# Mutational analysis of a minibinder against an Actinomyces acetyltransferase

An arginine projecting from a helix marks the binding site on the target, a GNAT-family acetyltransferase from Actinomyces. Elsewhere the site offers tyrosines and an acidic loop. All structures and binding outcomes described here are computational predictions, and none comes from an assay.

Target sequence: MTFLRTAVASDLAALNEICVRTAAYGRDITPQMSRPELVGAVYADPYLLHDPASCFVLASGSGDEAEAGAGQGRGRALGYVVGTLDTLAFRQWFTGEYAPARLEELGLAAAGEDPESLTPTDRSYLRLLRAPAPEPAPWLGRYPAHLHIDLLEPVRRQGWGRRLVEAWIDHARERGAAGLHLGVGADNTGAIAFYEAIGLQRIGQDDGGVTMARSLRQE

Starting minibinder, 66 residues: EYRFPGGFLPSRLWSKLRQNPTPEVYREVFREFRKRFRELNPDVDLSDSELFELFLDVVAFRFFFR

Structure prediction before any mutation:
């Protein structure tokens, strides 16, 4: 039985697993990494820590698990939408508090002492953890929220992606967010079409991708 | 300091790396990055090792940062 619910702290391990297993354009990036936990350290963990109310999971379980609830969330997550309603504040917290602490936990705080076993992909994710917050784009005030969504194969192509994004949008509107943005690979024509059908439009592009956004205001 | 205009490398190479980030694909894309970098920055004298570190910065911040 598959159902949507708010994420809880006990989902963290499942979110990390999903994040890693989908990071290579929907495929598992683990073969390219000596430290695959770096993926979730960048794109899962901080969202759940910063604003768990803005994180939703697509869970699967037995009828008992779906009903009972243990206070740690029912069923095992097979997909998620995570995000923040305020990207500028999120980035300031990420660089100022979250990332330094996470790097210490990982044993990677001293860049000059990085293990030789780190792959180029490990090092790419580490650069994201170590970087200062970038200069805010001019449009960030219009589209302050952002989200990430990933689904494992068993729950793909069944309308769950739309339901997750729409639930997230409803949540963000309720909380007064002015708009949202996200990035999509430029060659990912399916995802671009999907987001256009939900009401996002392309607002920018570079070598690596397309920025898509929509207003969440009623007018 | 360094010149990295939009369209620095063909988008197909960046997509290839994002889809298949193997050491072999990293090396393939780095070779084109190095060639293009030296064409655009002829007065900059960086070793291949130093260019590879710069390349990883570009990969991380243009393609993985969202």
């Amino acid at each position: 039985m598959t159902f949507l619910r708010t994420a809880v702290a006990s989902d963290l391990a499942a979110l990390n697993e999903i994040c890693v297993r989908t990071a290579a354009y929907g495929r598992d990036i683990t073969p390219q990494m000596s430290r695959p936990e770096l993926v979730g350290a960048v794109y899962a963990d901080p969202y759940l820590l910063h604003d768990p109310a803005s994180c939703f999971v697509l869970a699967s379980g037995s009828g008992d698990e779906a009903e009972a609830g243990a206070g740690q969330g029912r069923g095992r997550a097979l997909g998620y939408v995570v995000g923040t309603l305020d990207t500028l504040a999120f980035r300031q917290w990420f660089t100022g508090e979250y990332a330094p602490a996470r790097l210490e936990e990982l044993g990677l705080a001293a860049a000059g002492e990085d293990p030789e076993s780190l792959t180029p992909t490990d090092r790419s994710y580490l650069r994201l953890l170590r970087a200062p917050a970038p200069e805010p784009a001019p449009w960030l005030g219009r589209y302050p929220a952002h989200l990430h969504i990933d689904l494992l194969e068993p729950v793909r192509r069944q309308g769950w992606g739309r339901r997750l994004v729409e639930a997230w949008i409803d949540h963000a509107r309720e909380r007064g967010a002015a708009g949202l943005h996200l990035g999509v690979g430029a060659d990912n024509t399916g995802a671009i079409a999907f987001y256009e059908a939900i009401g996002l439009q392309r607002i920018g592009q570079d070598d690596g991708g397309v920025t898509m956004a929509r207003s969440l205001r009623q007018e | 300091e360094y010149r990295f205009p939009g369209g620095f490398l063909p988008s197909r190479l960046w997509s290839k790396l994002r889809q298949n980030p193997t050491p072999e694909v990293y090396r393939e894309v780095f070779r084109e990055f190095r060639k293009r970098f030296r064409e655009l920055n002829p007065d900059v004298d960086l070793s291949d090792s130093e260019l590879f570190e710069l390349f990883l910065d570009v990969v991380a911040f243009r393609f993985f940062f969202r």

In the starting model, binder Glu53 and Asp57 in helix 3 pair with that arginine, target Arg127, while binder Arg62 pairs with target Asp207. Each candidate is made from and compared with the baseline, the best design so far. All mutations are in the binder.

## Phe65Arg

Phe65Arg improves predicted binding. In the C-terminal loop, phenylalanine rests against target Arg91, Leu128 and Pro134. Arginine instead forms a salt bridge with target Asp206 and a backbone hydrogen bond to Tyr43. The new charge pair plausibly outweighs both the lost packing and a lost backbone hydrogen bond from binder Phe8 to target Asp207. The mutation is carried forward.

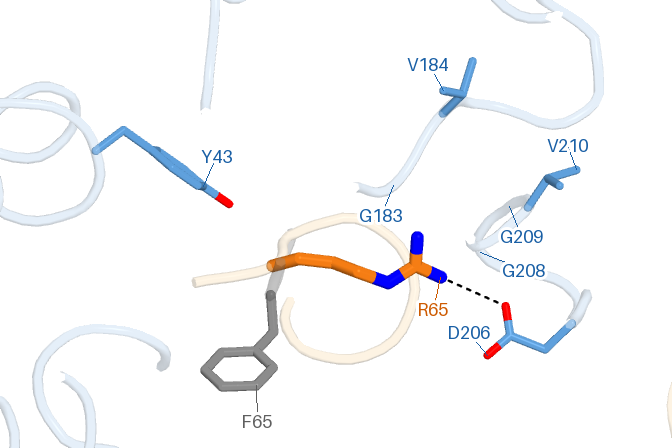
Phe65Arg, with the old side chain gray, the new one orange and target residues, including Tyr43 and Asp206, blue. Throughout, dashed lines are the polar contacts of just the one model drawn; the text follows the consensus of the predictions, so the two can differ.

## Arg18Tyr and Phe64His

Together, Arg18Tyr and Phe64His cause a large predicted loss. In the baseline, Arg18 of helix 1 lies against target Tyr25 and pairs with Asp187, while Phe64 of helix 3 contacts target Tyr125. The candidate cannot be placed reliably. Either the lost charge or the more polar ring could be responsible, and neither mutation is kept.

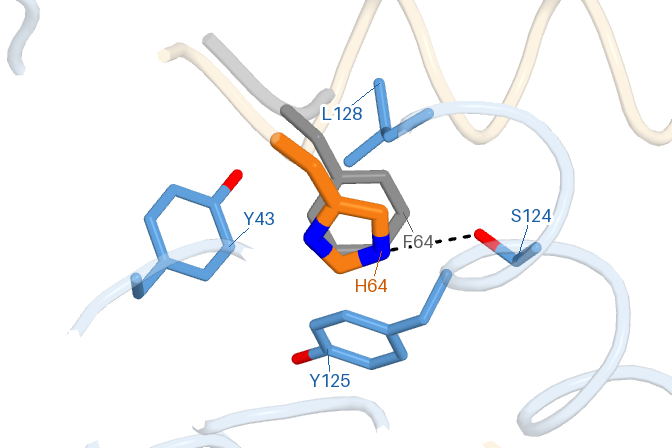
Phe64His with target Tyr43, Ser124, Tyr125 and Leu128.

## Thr22Ser

Thr22Ser is expected to enhance affinity and joins the baseline. This loop threonine sits against target Gln32, which serine, lacking the methyl group, only grazes. The contacts do not explain the gain.

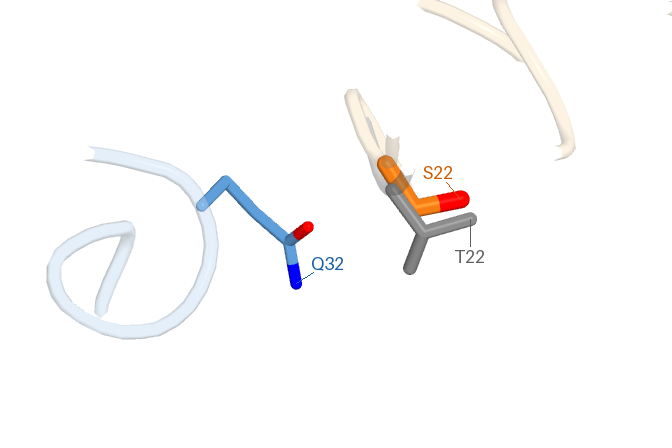
Thr22Ser beside target Gln32.

## Tyr26Gln and Arg65Val

With Tyr26Gln and Arg65Val, predicted binding is greatly reduced, and the baseline stands. Tyr26 in helix 2 covers target Pro120 and Thr121 and hydrogen-bonds to Ser124, while binder Arg65 pairs with target Asp206. No dependable complex emerges once the ring and the charge are both removed, and their effects cannot be separated.

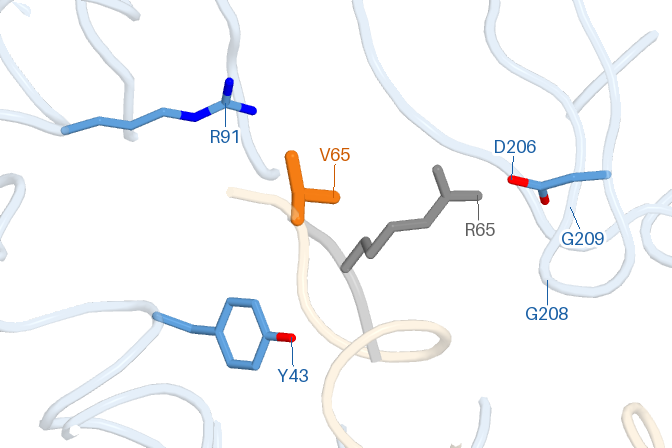
Arg65Val overlaid on the baseline pose, near target Tyr43, Arg91 and Asp206.

## Pro21Val and Phe64Leu

Combining Pro21Val with Phe64Leu is expected to reduce affinity sharply. Loop residue Pro21 contacts target Ile29 and Gln32 and has a backbone hydrogen bond to Thr121, whereas valine merely brushes Gln32. Binder Leu64 packs against target Ser124 and Tyr125 but lacks the backbone hydrogen bond to Tyr43. Binder Gly7 and Arg65 also lose their links to target Asp207 and Asp206, respectively. New contacts from binder Leu56 and Arg66 apparently do not compensate, and both mutations are dropped.

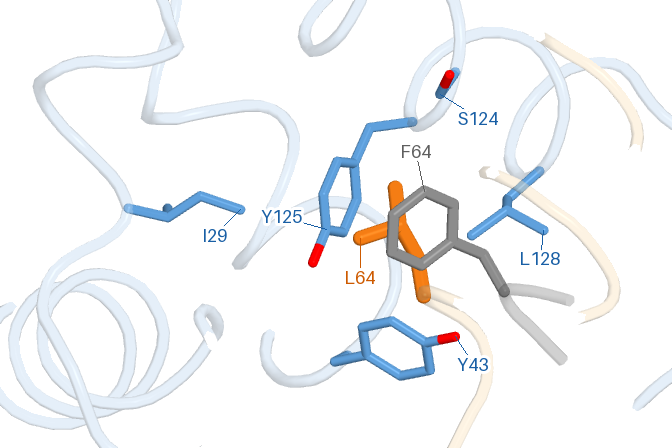
Phe64Leu among target Ile29, Tyr43, Ser124, Tyr125 and Leu128.

## Phe61Asp

Phe61Asp gives a large predicted loss and is discarded. In this baseline, the helix 3 phenylalanine lies against target Arg127, Leu128 and Ala131. Aspartate holds no lasting contact, probably because it is too short and polar to replace that packing. Binder Arg66 gains hydrogen bonds to target Arg91 and Pro132 without rescuing the candidate.

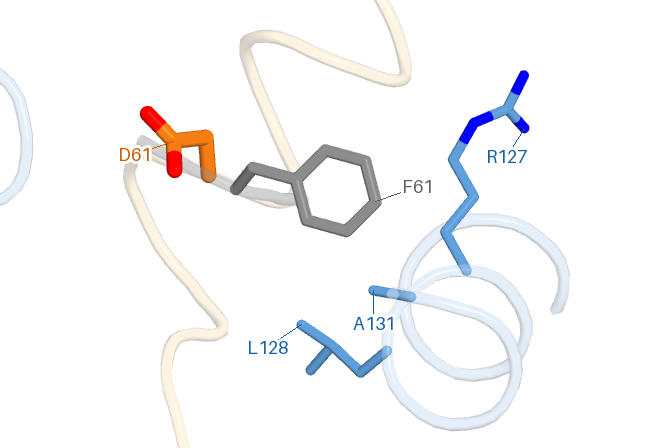
Phe61Asp with target Arg127, Leu128 and Ala131.

## Gly7Lys and Ser15Gly

Gly7Lys with Ser15Gly reduces predicted binding, so neither is retained. Loop residue Gly7 has a backbone hydrogen bond to target Asp207, and Ser15 in helix 1 hydrogen-bonds to target Asp187. Both interactions fade to marginal contact, and either could account for the loss. Despite its complementary charge, the lysine forms no salt bridge.

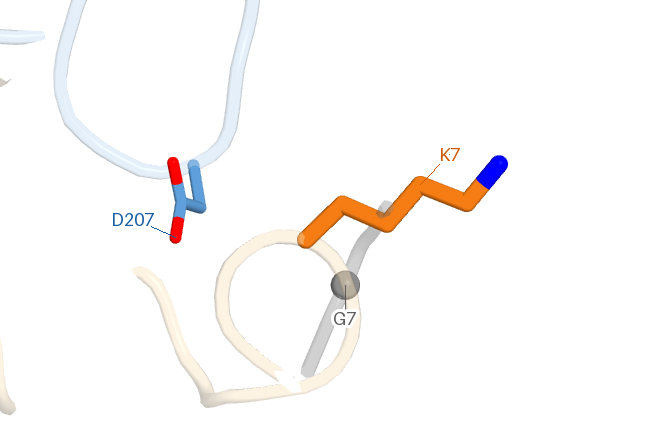
Gly7Lys near target Asp207.

## Glu53Tyr

Glu53Tyr strongly reduces predicted binding and is not adopted. From helix 3, Glu53 forms salt bridges with target Arg123 and Arg127, plus a backbone hydrogen bond to the latter. The candidate has no well-defined binding mode, consistent with a neutral ring failing to complement this basic patch.

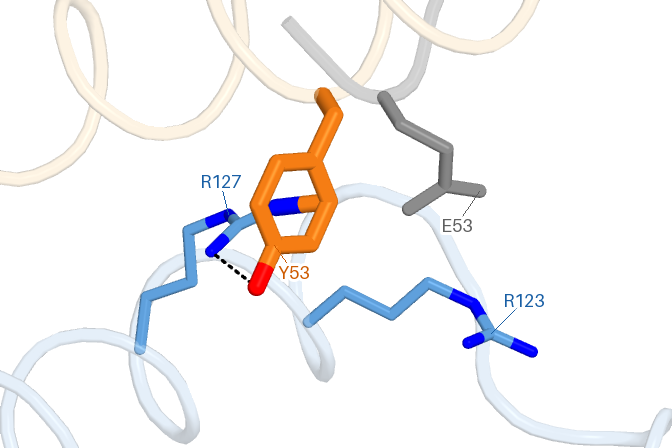
Glu53Tyr with target Arg123 and Arg127.

## Glu53Thr

Glu53Thr also brings a large predicted loss. Threonine cannot form the salt bridges to target Arg123 and Arg127, and the binder's placement becomes uncertain. Since a small side chain fails too, bulk alone is unlikely to explain the tyrosine result. Glutamate stays.

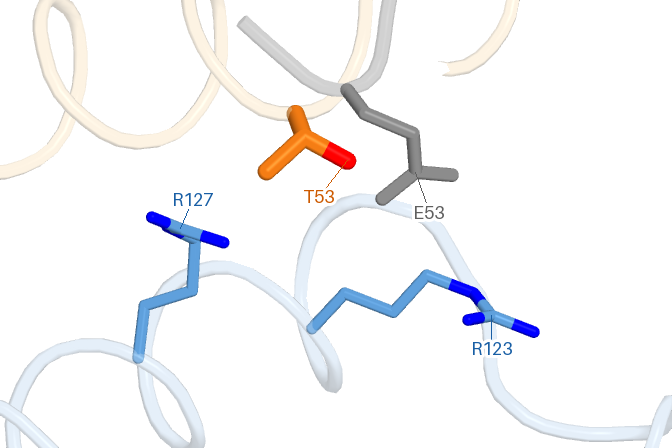
Glu53Thr beside target Arg123 and Arg127.

## Gln19Tyr

For Gln19Tyr, expected affinity falls steeply, leaving the baseline as it is. Gln19 in helix 1 rests against target Tyr25. A rigid ring may fit poorly there, but the candidate yields no trustworthy structure in which to check this.

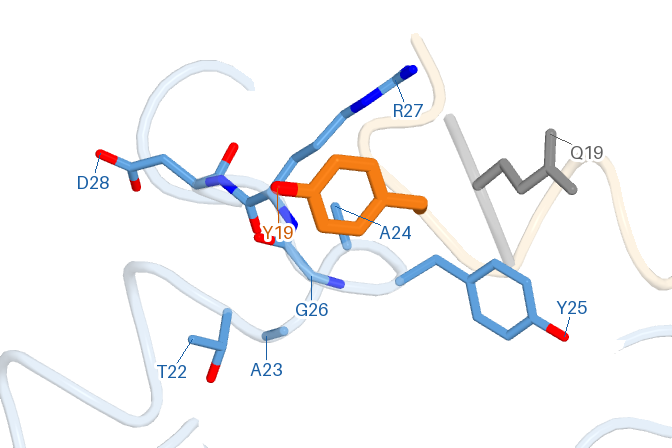
Gln19Tyr overlaid on the baseline pose, with target residues Thr22 through Asp28.

## Pro21Phe and Pro23Trp

Pro21Phe and Pro23Trp together produce a predicted gain, and both enter the baseline. Phe21 keeps contact with target Gln32 and reaches Tyr25, giving up the proline's contacts with Ile29 and Thr121. In helix 2, Trp23 packs against target Pro120, which proline scarcely reaches.

Nearby, binder Ser22 gains a backbone hydrogen bond to target Gln32, binder Tyr26 hydrogen-bonds to target Thr121, and binder Leu56 meets target Pro120. Binder Gly7, Ser15 and Gln19 lose contacts. Broader aromatic packing may drive the gain, although neither mutation is tested alone.

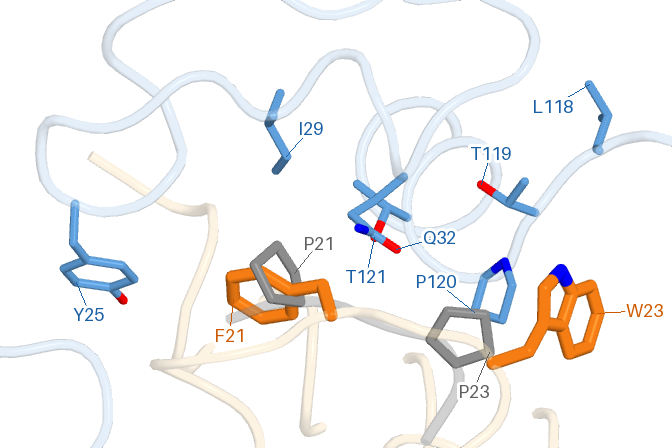
Pro21Phe and Pro23Trp with target Tyr25, Ile29, Gln32, Pro120 and Thr121.

## Phe64Ile

Phe64Ile is expected to reduce affinity severely and is rejected. Phe64 now nestles among target Ile29, Thr121, Ser124 and Tyr125, with a backbone hydrogen bond to Tyr43. Isoleucine gives no reliable complex, suggesting that this space suits a large, flat, nonpolar ring. The histidine and leucine candidates agree, though each carries another mutation.

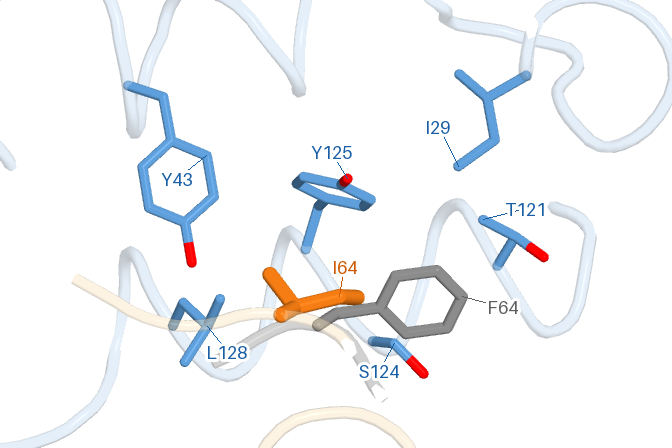
Phe64Ile among target Ile29, Tyr43, Thr121, Ser124 and Tyr125.

## Arg65Met

With Arg65Met, predicted binding is reduced, so arginine remains. Methionine is long but uncharged, and it trades the salt bridge to target Asp206 for glancing contact with Tyr43 and Leu128. Binder Phe21 and Phe61 also lose packing against target Tyr25 and Asp207, respectively. The result points to charge as arginine's advantage here.

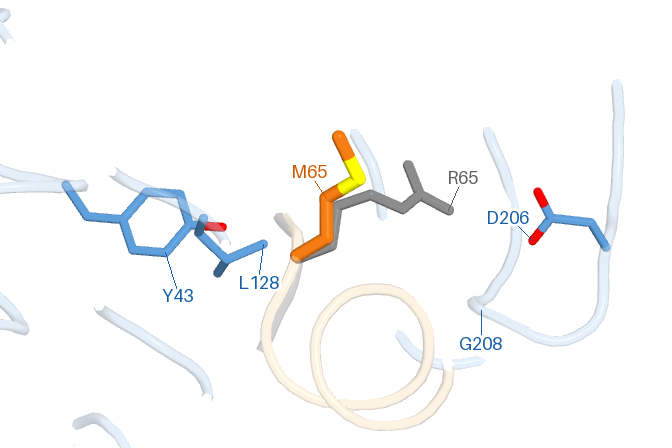
Arg65Met near target Tyr43, Leu128, Asp206 and Gly208.

## Arg62Tyr

Arg62Tyr leads to a large predicted loss and is set aside. The helix 3 arginine forms a salt bridge with target Asp207, while tyrosine lies along Asp206, Asp207 and Gly208 without balancing their charge. Binder Phe21 and Phe63 lose interactions with target Tyr25, as does binder Leu56 with target Pro120. Packing appears to be a poor substitute for this ion pair.

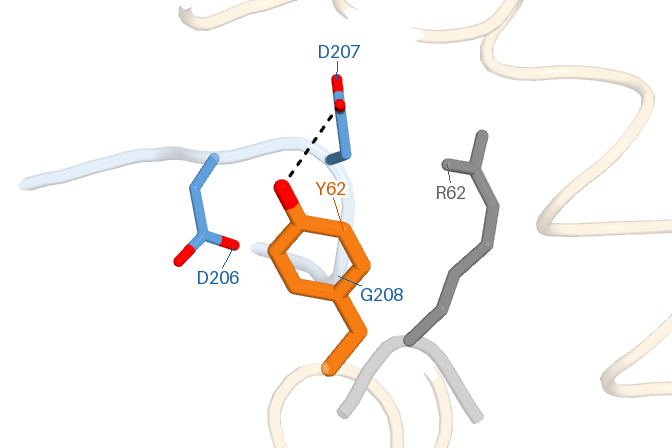
Arg62Tyr with target Asp206, Asp207 and Gly208.

## Asn20Arg

Asn20Arg greatly reduces predicted binding, and the baseline is retained. This loop asparagine has no persistent target contact, yet the candidate cannot be positioned with confidence. The contacts offer no explanation, though an effect on the binder's own loop shape is possible.

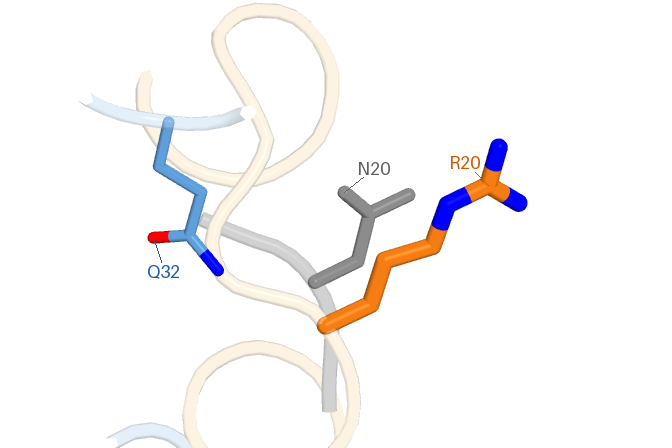
Asn20Arg near target Gln32.

## Glu53Asp and Ala60Pro

The pair Glu53Asp and Ala60Pro shows a large predicted loss and is not kept. In the baseline, Glu53 bridges target Arg123 and Arg127, and binder Ala60 fits against target Ser124 and Arg127. The candidate's bound arrangement is unresolved. Aspartate keeps the charge but shortens the reach, while proline may distort helix 3, so either could contribute.

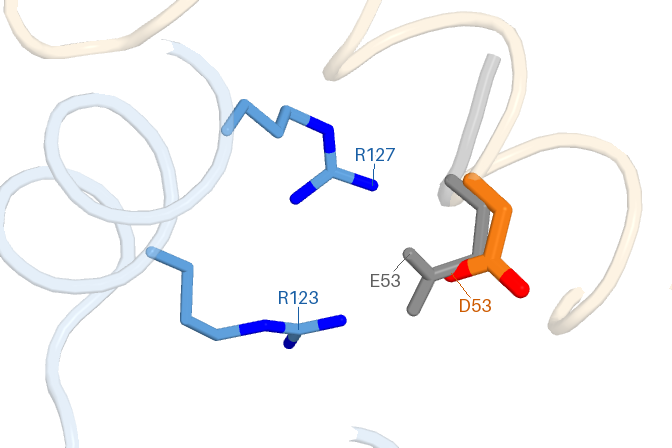
Glu53Asp overlaid on the baseline pose, with target Arg123 and Arg127.

## Phe61Tyr

Phe61Tyr is expected to reduce affinity, and phenylalanine stays. In the current model, Phe61 lies against target Asp206, Asp207 and Gly208 instead of its earlier partners. Tyrosine preserves this packing and adds a hydrogen bond to Asp206, so the contacts alone do not explain the loss. Removing water from the hydroxyl may cost more than the bond returns.

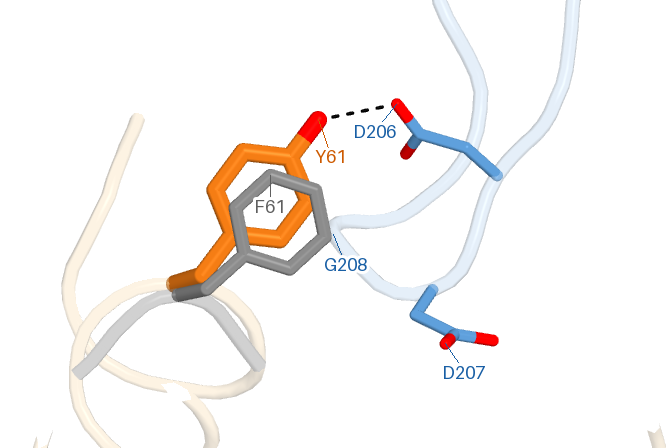
Phe61Tyr beside target Asp206, Asp207 and Gly208.

## Tyr26Ile

With Tyr26Ile, predicted binding drops sharply, and the mutation is discarded. Tyr26 packs against target Pro120 and hydrogen-bonds to Thr121, whereas the candidate finds no convincing pose. Isoleucine has neither the ring nor the hydroxyl, and either may matter.

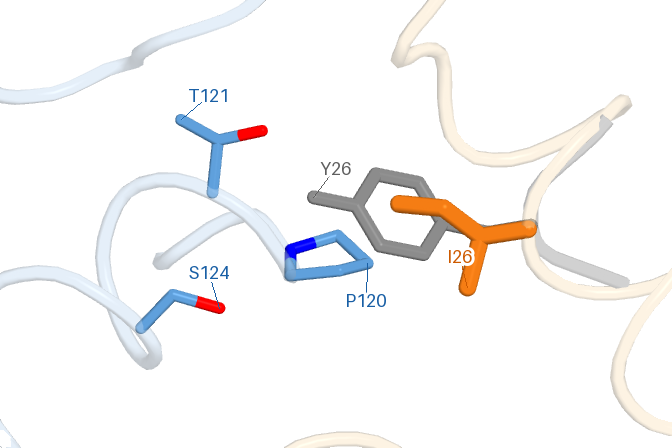
Tyr26Ile overlaid on the baseline pose, with target Pro120, Thr121 and Ser124.

## The resulting design

The best design carries Pro21Phe, Thr22Ser, Pro23Trp and Phe65Arg. Its predicted binding is greatly improved over the start, and its interface is modelled with confidence.

Final sequence: EYRFPGGFLPSRLWSKLRQNFSWEVYREVFREFRKRFRELNPDVDLSDSELFELFLDVVAFRFFRR

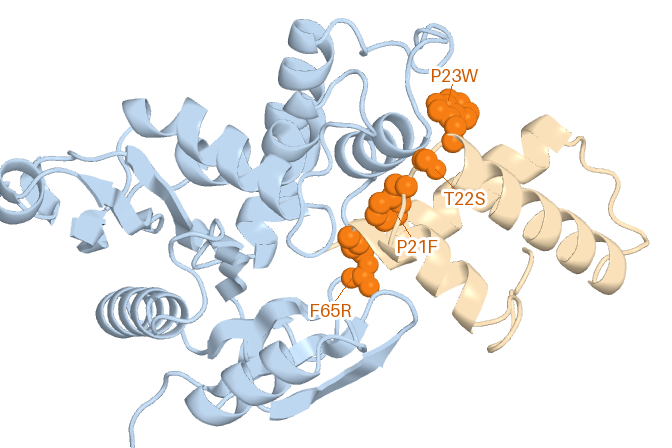
The final complex, with the target pale blue, the binder pale orange and side chains that differ from the start as orange spheres.

## What the predictions favor

The predictions favor a binder whose helix 3 and tail match the target's oppositely charged patches. Acidic Glu53 and Asp57 face the basic patch of target Arg123 and Arg127, while binder Arg62 and Arg65 pair with target Asp207 and Asp206. Binder Arg18 and Arg66 add salt bridges to target Asp187 and Asp150, although these arginines, like Asp57, are not tested individually.

Aromatic side chains supply much of the modelled packing. The models prefer phenylalanine at binder positions 61 and 64 and tyrosine at 26. They also favor binder Phe21 and Trp23 together, against target Tyr25, Gln32 and Pro120, and serine over threonine at binder position 22.

The predictions argue against neutralizing binder positions 53, 62 or 65, replacing the rings at 26 or 64 with branched aliphatic side chains, and adding polarity at 61. They also disfavor tyrosine at 19 and arginine at 20, a reminder that a position with little target contact is not necessarily free to change.